# Substitutions in a minibinder for dephospho-CoA kinase

The target was dephospho-CoA kinase from Bacteroidia.

Target sequence: MIAIGLTGNIGSGKSTIAKIFQSFGFDFLDADVMAKELYYIDEIRVRIEKLLGKSILNKDGKVDYKIISEQYFNNAEIYKSLNNILYPALQQKIKKEISNSKKNLIIEAAMLFEIGFCSLYDYIITVSAPIEERIERIKKRNGFSTELFMEREKNQSSASWKEQNSDFVIYNNNGTELIPQVSNILKKIGIELA

Starting minibinder: SDEEEEEDVKELKEFFDKLLKLQKKFFEKQGLPEKFKKLSKLLDDHFGGEDYLKDLVKEFSVDEALEEIFFEFMPLFNIFFNN

The predicted pose of the binder on its target:
Amino acid sequence: MIAIGLTGNIGSGKSTIAKIFQSFGFDFLDADVMAKELYYIDEIRVRIEKLLGKSILNKDGKVDYKIISEQYFNNAEIYKSLNNILYPALQQKIKKEISNSKKNLIIEAAMLFEIGFCSLYDYIITVSAPIEERIERIKKRNGFSTELFMEREKNQSSASWKEQNSDFVIYNNNGTELIPQVSNILKKIGIELA
Amino acid sequence: SDEEEEEDVKELKEFFDKLLKLQKKFFEKQGLPEKFKKLSKLLDDHFGGEDYLKDLVKEFSVDEALEEIFFEFMPLFNIFFNN
């Protein structure tokens, strides 16, 4: 089986590409969802609670992010220790999903390069689009801020650097066909097309 | 109801403002006050807006809205602190 890491800067349209891979028989995982799930894994939750000195679950069994936030963003030792629990745990969770999968995997990971998880995947694909088109796609969202977009863009690895350091690039420009680009990649990596 | 929505928005706003105060001290202790000024403006503009918070409480419980905010906030915090 083949595990593909799918990344791209904000507004590039990664989720659209992931759906096309699913139509070719890939299973889909979202690394951001997996990060949220870590807090509910008993071994991880117990380590977090020991670090924080209190329970992190509310009466309904859901994580109380007020408890986490008040220490994580206020105490440098807590910040470092919690990251040292969470990032290795996320990496191991992704590795386990890959090793257990019988199907090819497309794994959406917005911060794939920034957190250094490149070695987890057989191939890395960057979804690319012109910055103006990315802005247009997300500016319709409530809470859009051009300033926030530009700060996220500035604080991510540059789009061109990601393209140069990926195995493949998919161009999600307005007017561009996406399915043929995915098909071509699958052919190049040796996945049979029906 | 409108009254429950206003209470939920107020709770989110109060928590958000508390976080900004705590983070100010955090970045000052780390010698990074410039990064806090920039980060806090972005967070306040994006998550401190009444319209954004109202939309969250329409779709989510307060606990779920805090989750959404935390997972938007944590990556930005990590980037600003480490870069």

Every structure and outcome here comes from a computer prediction, not a measurement.

## Trial 1: D63T+F70T

With D63T+F70T, both in the binder's fourth helix, the modelled interface deteriorated. Phe70 had rested against the target's Tyr65, Ile68 and Phe73. The smaller threonine kept only Tyr65, though it added a hydrogen bond to Ser69. Position 63 lost its hydrogen bond to target Asn58, so either substitution could have been responsible.

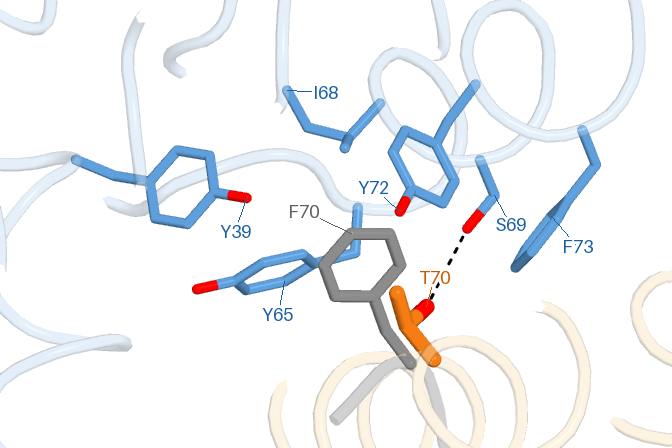
F70T near target Tyr65, Ile68, Ser69 and Phe73, with the old side chain gray, the new one orange and target residues blue. The close-ups each come from a single predicted structure, whose polar contacts are dashed; the text follows the consensus of the predictions, so the two can differ.

## Trial 2: F77H

F77H, further along that helix, was predicted to boost binding and entered the working design. Like phenylalanine, histidine lay against the target's Phe73 and Tyr79, and binder Leu22 now reached Phe73 too. Perhaps a smaller, more polar ring suited this spot, although its unchanged partners offered little explanation.

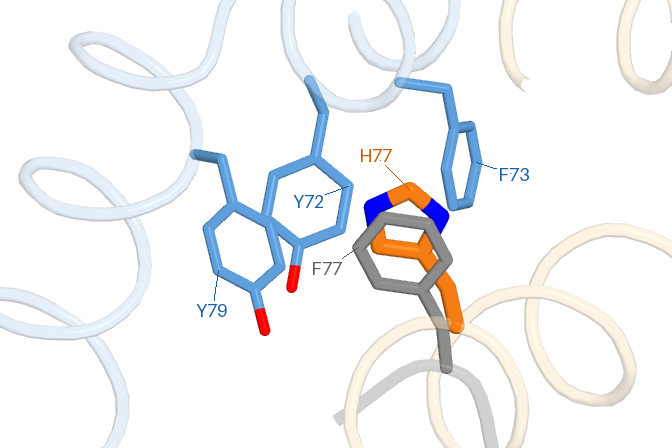
F77H beside target Tyr72, Phe73 and Tyr79.

## Trial 3: L19I+L43T

L19I+L43T ranked better, and both substitutions were carried forward. In the first helix, the branched isoleucine kept leucine's contact with target Phe73 and added Ser69. Position 43, in the second helix, made no lasting target contact either way. Binder Lys38 also ceased to crowd the like-charged target Lys154, leaving the source of the gain uncertain.

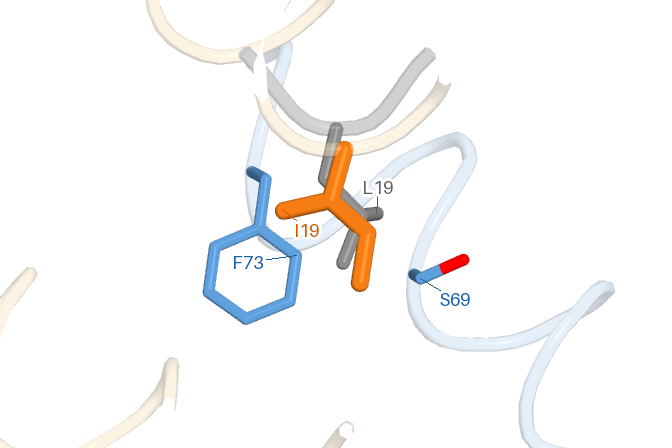
L19I beside target Ser69 and Phe73.

## Trial 4: L76Q+F80W

Computed binding went down with L76Q+F80W, late in the fourth helix. Leu76 had offered a hydrophobic surface to target Leu148, whereas the polar glutamine merely grazed Arg152. Tryptophan met target Glu151, as phenylalanine had, but binder Ile79 lost touch with target Arg152.

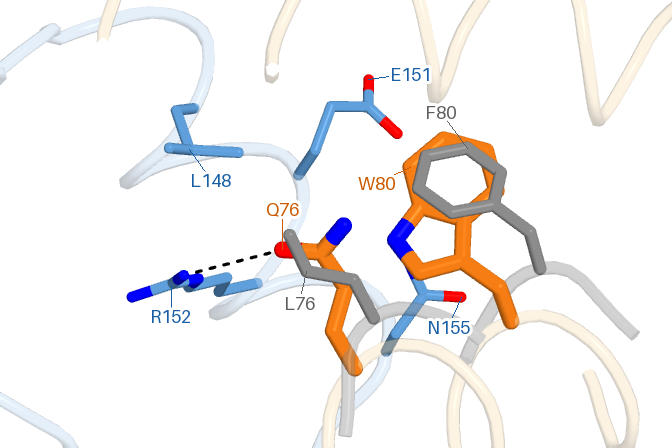
L76Q+F80W among target Leu148, Glu151, Arg152 and Asn155.

## Trial 5: F80W

F80W alone also ranked worse than the working design. The larger ring still leaned on target Glu151, but binder Leu76 lost target Leu148, and binder Ile79 lost target Arg152. In this setting, the extra bulk may have disturbed its neighbours.

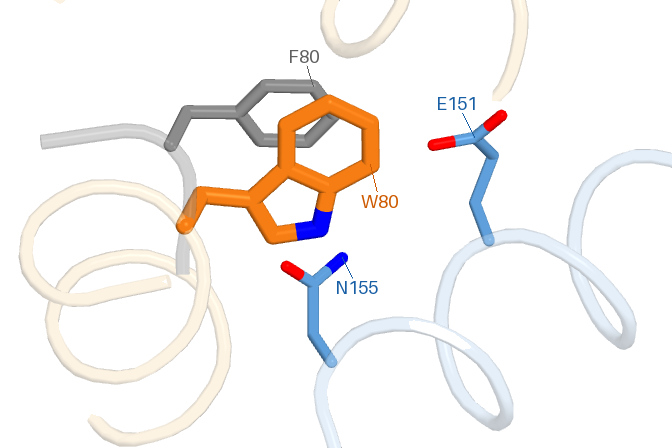
F80W beside target Glu151 and Asn155.

## Trial 6: F15N+L22Q+K25Q

F15N+L22Q+K25Q, all in the first helix, was expected to hurt badly. Phe15 had spanned the target's Tyr65, Lys66 and Ser69, while asparagine reached only Lys66. Gln22 kept leucine's partners and added a hydrogen bond to the backbone of target Glu70. Position 25 only brushed target Asn74 before and after. Losing the ring at 15 was the likeliest cause, though it was never tested separately.

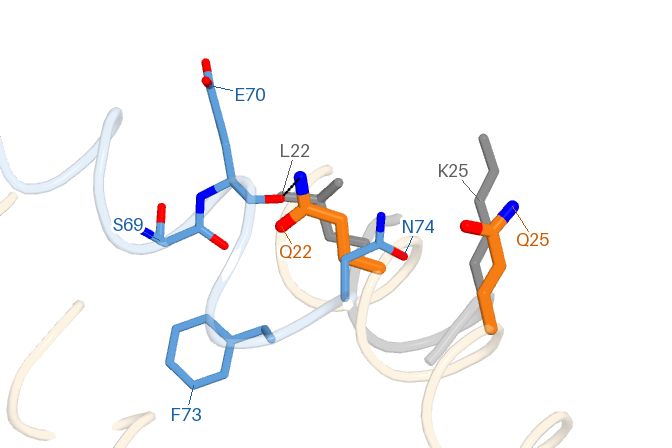
L22Q+K25Q near target Ser69, Glu70, Phe73 and Asn74.

## Trial 7: F26Y

F26Y was predicted to diminish binding. From the first helix, Phe26 had nestled among the target's Phe73, Asn74, Asn75, Ala76 and Tyr79. Tyrosine retained only Asn74, suggesting that this niche did not readily accommodate an added hydroxyl.

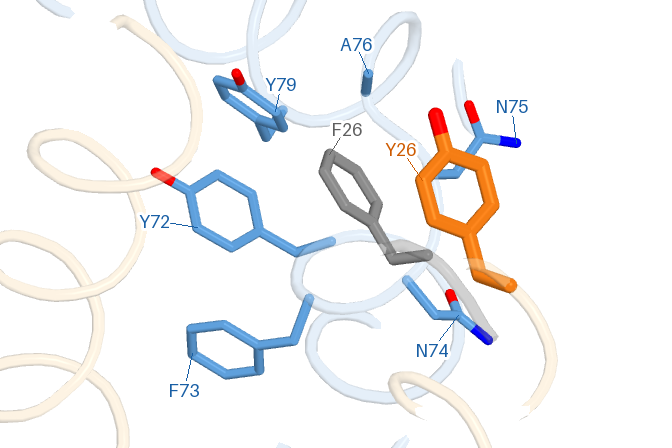
F26Y near target Phe73, Asn74, Asn75, Ala76 and Tyr79.

## Trial 8: E67T+M74F+H77Y

The modelled interface deteriorated sharply with E67T+M74F+H77Y in the fourth helix. Thr67 lacked glutamate's contact with target Lys36 and its hydrogen bond to Tyr65. Tyr77 kept target Phe73 but lost Tyr79. Phe74 reached beyond methionine's partner, target Tyr72, to Ser69 and Phe73, yet that broader contact did not rescue the combination.

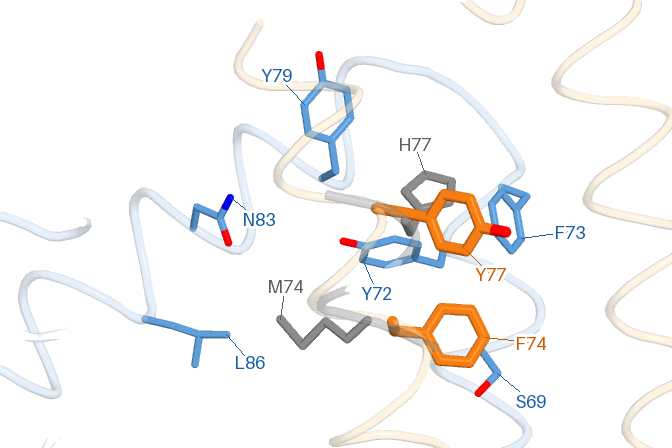
M74F+H77Y near target Ser69, Tyr72, Phe73 and Tyr79.

## Trial 9: F47I+F71Q+E72T

F47I+F71Q+E72T ranked worse. In the second helix, position 47 lost target Leu148. In the fourth, Gln71 kept target Lys36 but gave up phenylalanine's aromatic partners, Tyr39 and Tyr65, while the uncharged Thr72 could not form glutamate's salt bridge to target Arg152. Any of these losses might have mattered.

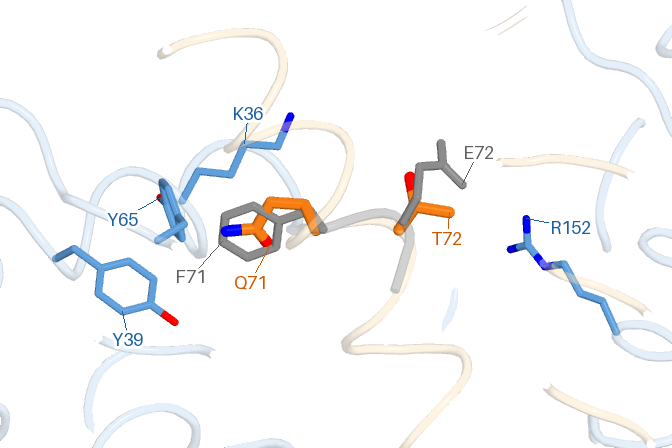
F71Q+E72T near target Lys36, Tyr39, Tyr65 and Arg152.

## Trial 10: L22N+I79L

Computed binding held about level with L22N+I79L, and the working design stayed as it was. Asn22 still touched target Phe73 and Asn74, and replaced leucine's packing against Glu70 with a hydrogen bond. In the fourth helix, Leu79 kept target Asn155 and swapped Arg152 for Glu151. These looked like roughly even trades.

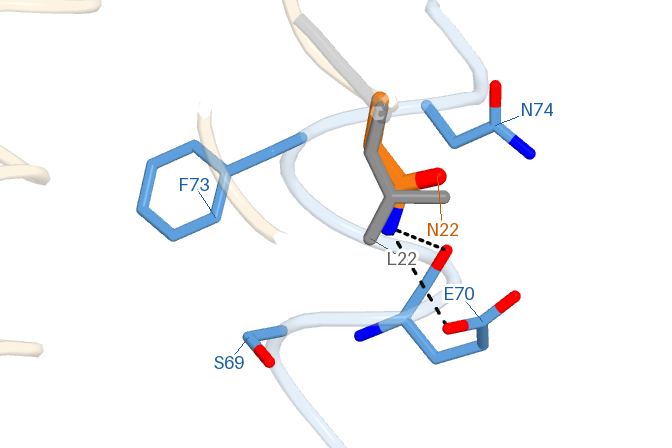
L22N beside target Glu70, Phe73 and Asn74.

## Trial 11: L22G+F70L+M74Q

L22G+F70L+M74Q ranked far worse. The original side chains had together covered the target's helical stretch from Tyr65 to Asn74. No reliable bound arrangement emerged, so the new contacts could not be read. Removing so much hydrophobic surface was a plausible cause, and glycine may also have weakened the first helix.

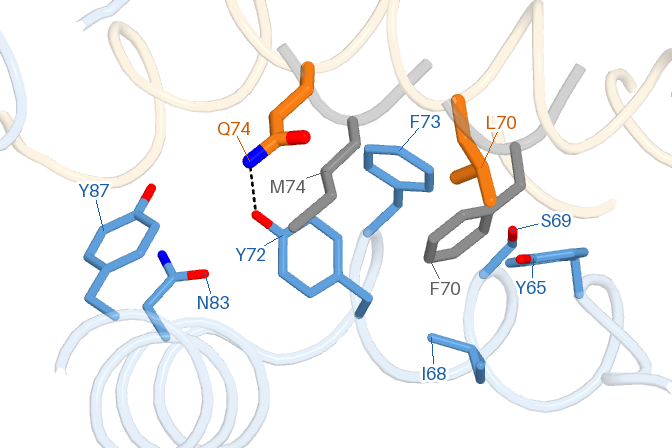
F70L+M74Q with target Tyr65, Ile68, Ser69, Tyr72 and Phe73.

## Trial 12: F26I

F26I was expected to hurt. Isoleucine touched target Asn74 and Ala76 but missed Phe73, Asn75 and Tyr79. Since tyrosine had lost those same partners, the niche seemed to favor phenylalanine's flat, nonpolar ring over either replacement.

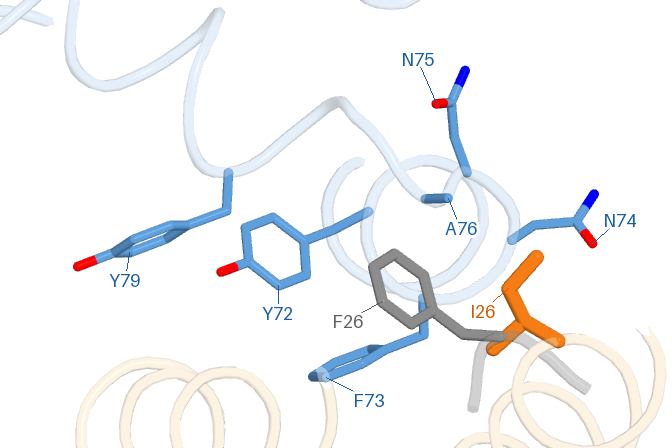
F26I near target Phe73, Asn74, Asn75, Ala76 and Tyr79.

## Trial 13: H46E+H77Q+I79L

With H46E+H77Q+I79L, computed binding went down. From the second helix, His46 had touched target Gly143, Phe144 and Leu148 and hydrogen-bonded to the Phe144 backbone. Glutamate kept only Gly143. Gln77 lost target Tyr79, and Leu79 again exchanged target Arg152 for Glu151. Suspicion fell mainly on the missing histidine rings, since I79L had appeared in a neutral pair.

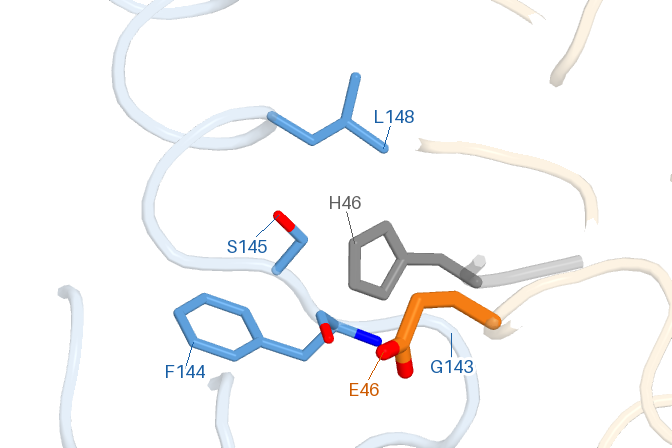
H46E beside target Gly143, Phe144, Ser145 and Leu148.

## Trial 14: F26Y+M74E+F81K

F26Y+M74E+F81K was predicted to diminish binding greatly. Tyr26 again held only target Asn74. Glu74 left target Tyr72 for the oppositely charged Arg152, and Lys81, near the binder's end, still met target Tyr79 but without a ring. The drop exceeded that of F26Y alone, suggesting a further cost from one or both new charges.

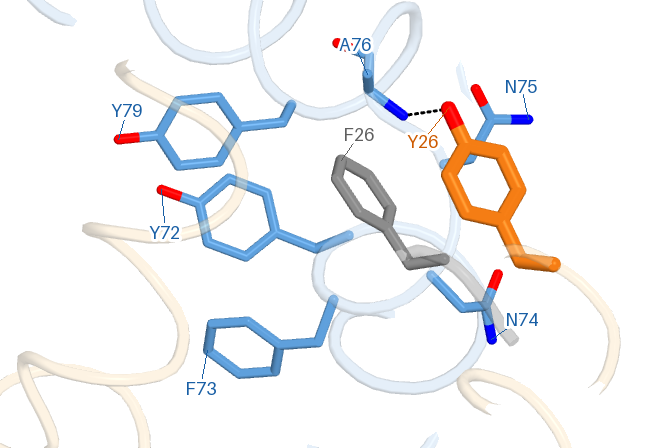
F26Y with target Tyr72, Phe73, Asn74 and Tyr79.

## Trial 15: F73M+I79L+F80W

The modelled interface improved with F73M+I79L+F80W, and all three fourth-helix substitutions joined the working design. Binder Met73 kept the contact with target Phe73. Leu79 retained target Asn155 but not Arg152, and Trp80 stayed on target Glu151, which binder Leu42 now also reached. These contacts did not clearly explain the gain. F80W had ranked worse alone, so the flexible methionine or the reshaped position 79 may have accommodated it or outweighed its cost.

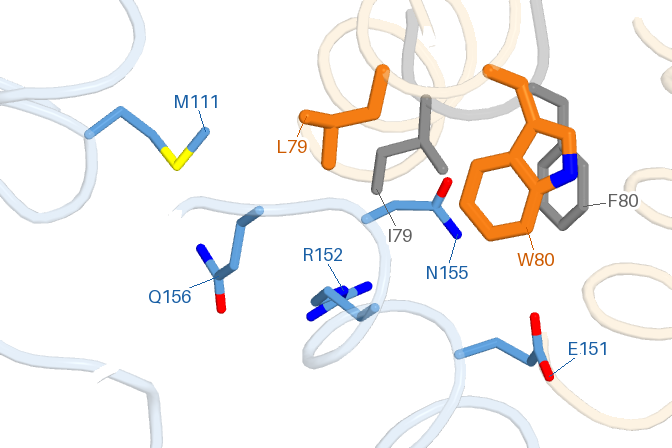
I79L+F80W among target Met111, Glu151, Arg152, Asn155 and Gln156.

## Trial 16: L22N+S40K

L22N+S40K ranked about the same and was not kept. Asn22 preserved the contacts with target Phe73 and Asn74 but lost Glu70. Position 40, in the second helix, had no stable target partner as serine or lysine. Once more, position 22 seemed to tolerate a polar side chain of similar size.

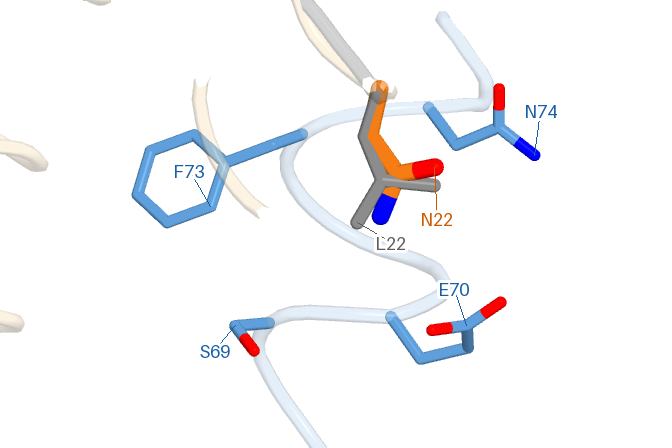
L22N near target Ser69, Glu70, Phe73 and Asn74.

## The final design

The overall best design came from trial 15 and carried L19I+L43T+F73M+H77's parent substitution F77H, together with I79L+F80W. It ranked far better than the start, with a confidently predicted interface.

Final sequence: SDEEEEEDVKELKEFFDKILKLQKKFFEKQGLPEKFKKLSKLTDDHFGGEDYLKDLVKEFSVDEALEEIFFEMMPLHNLWFNN

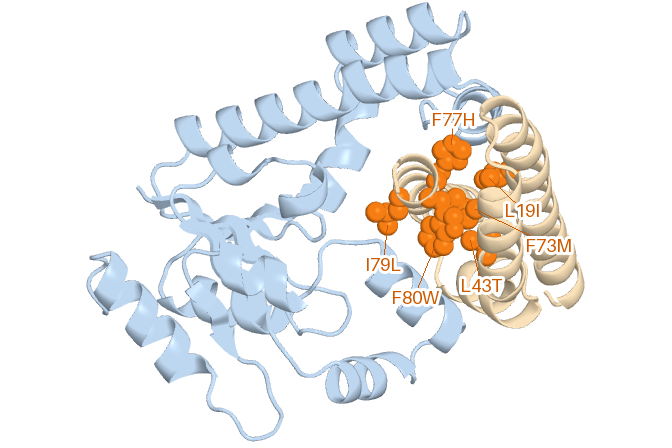
The final complex, with the target pale blue, the binder pale orange and side chains that differ from the start as orange spheres.

## What this target wants

The predictions favored covering the target's aromatic surface from Tyr65 to Tyr79 with binder rings and hydrophobic side chains: Phe15, Ile19, Phe26, Phe70, Phe71, Met73, Met74, His77 and Phe81. The clearest evidence, from single substitutions, was for phenylalanine at 26 and histidine at 77. The others were changed only in combination.

On the target's other patch, from Gly143 to Asn155, the favored design placed His46 against the loop and Phe47 and Leu76 against Leu148. Binder Glu67 hydrogen-bonded to target Tyr65, and binder Glu72 paired with target Arg152. Tryptophan at 80 was favored only alongside Met73 and Leu79, while position 22 appeared to accept leucine or asparagine.

The predictions argued against tyrosine or isoleucine at 26, against combinations that shrank the rings at 15, 70 or 71, and against those that put polar or charged side chains at 74, 76 or 81.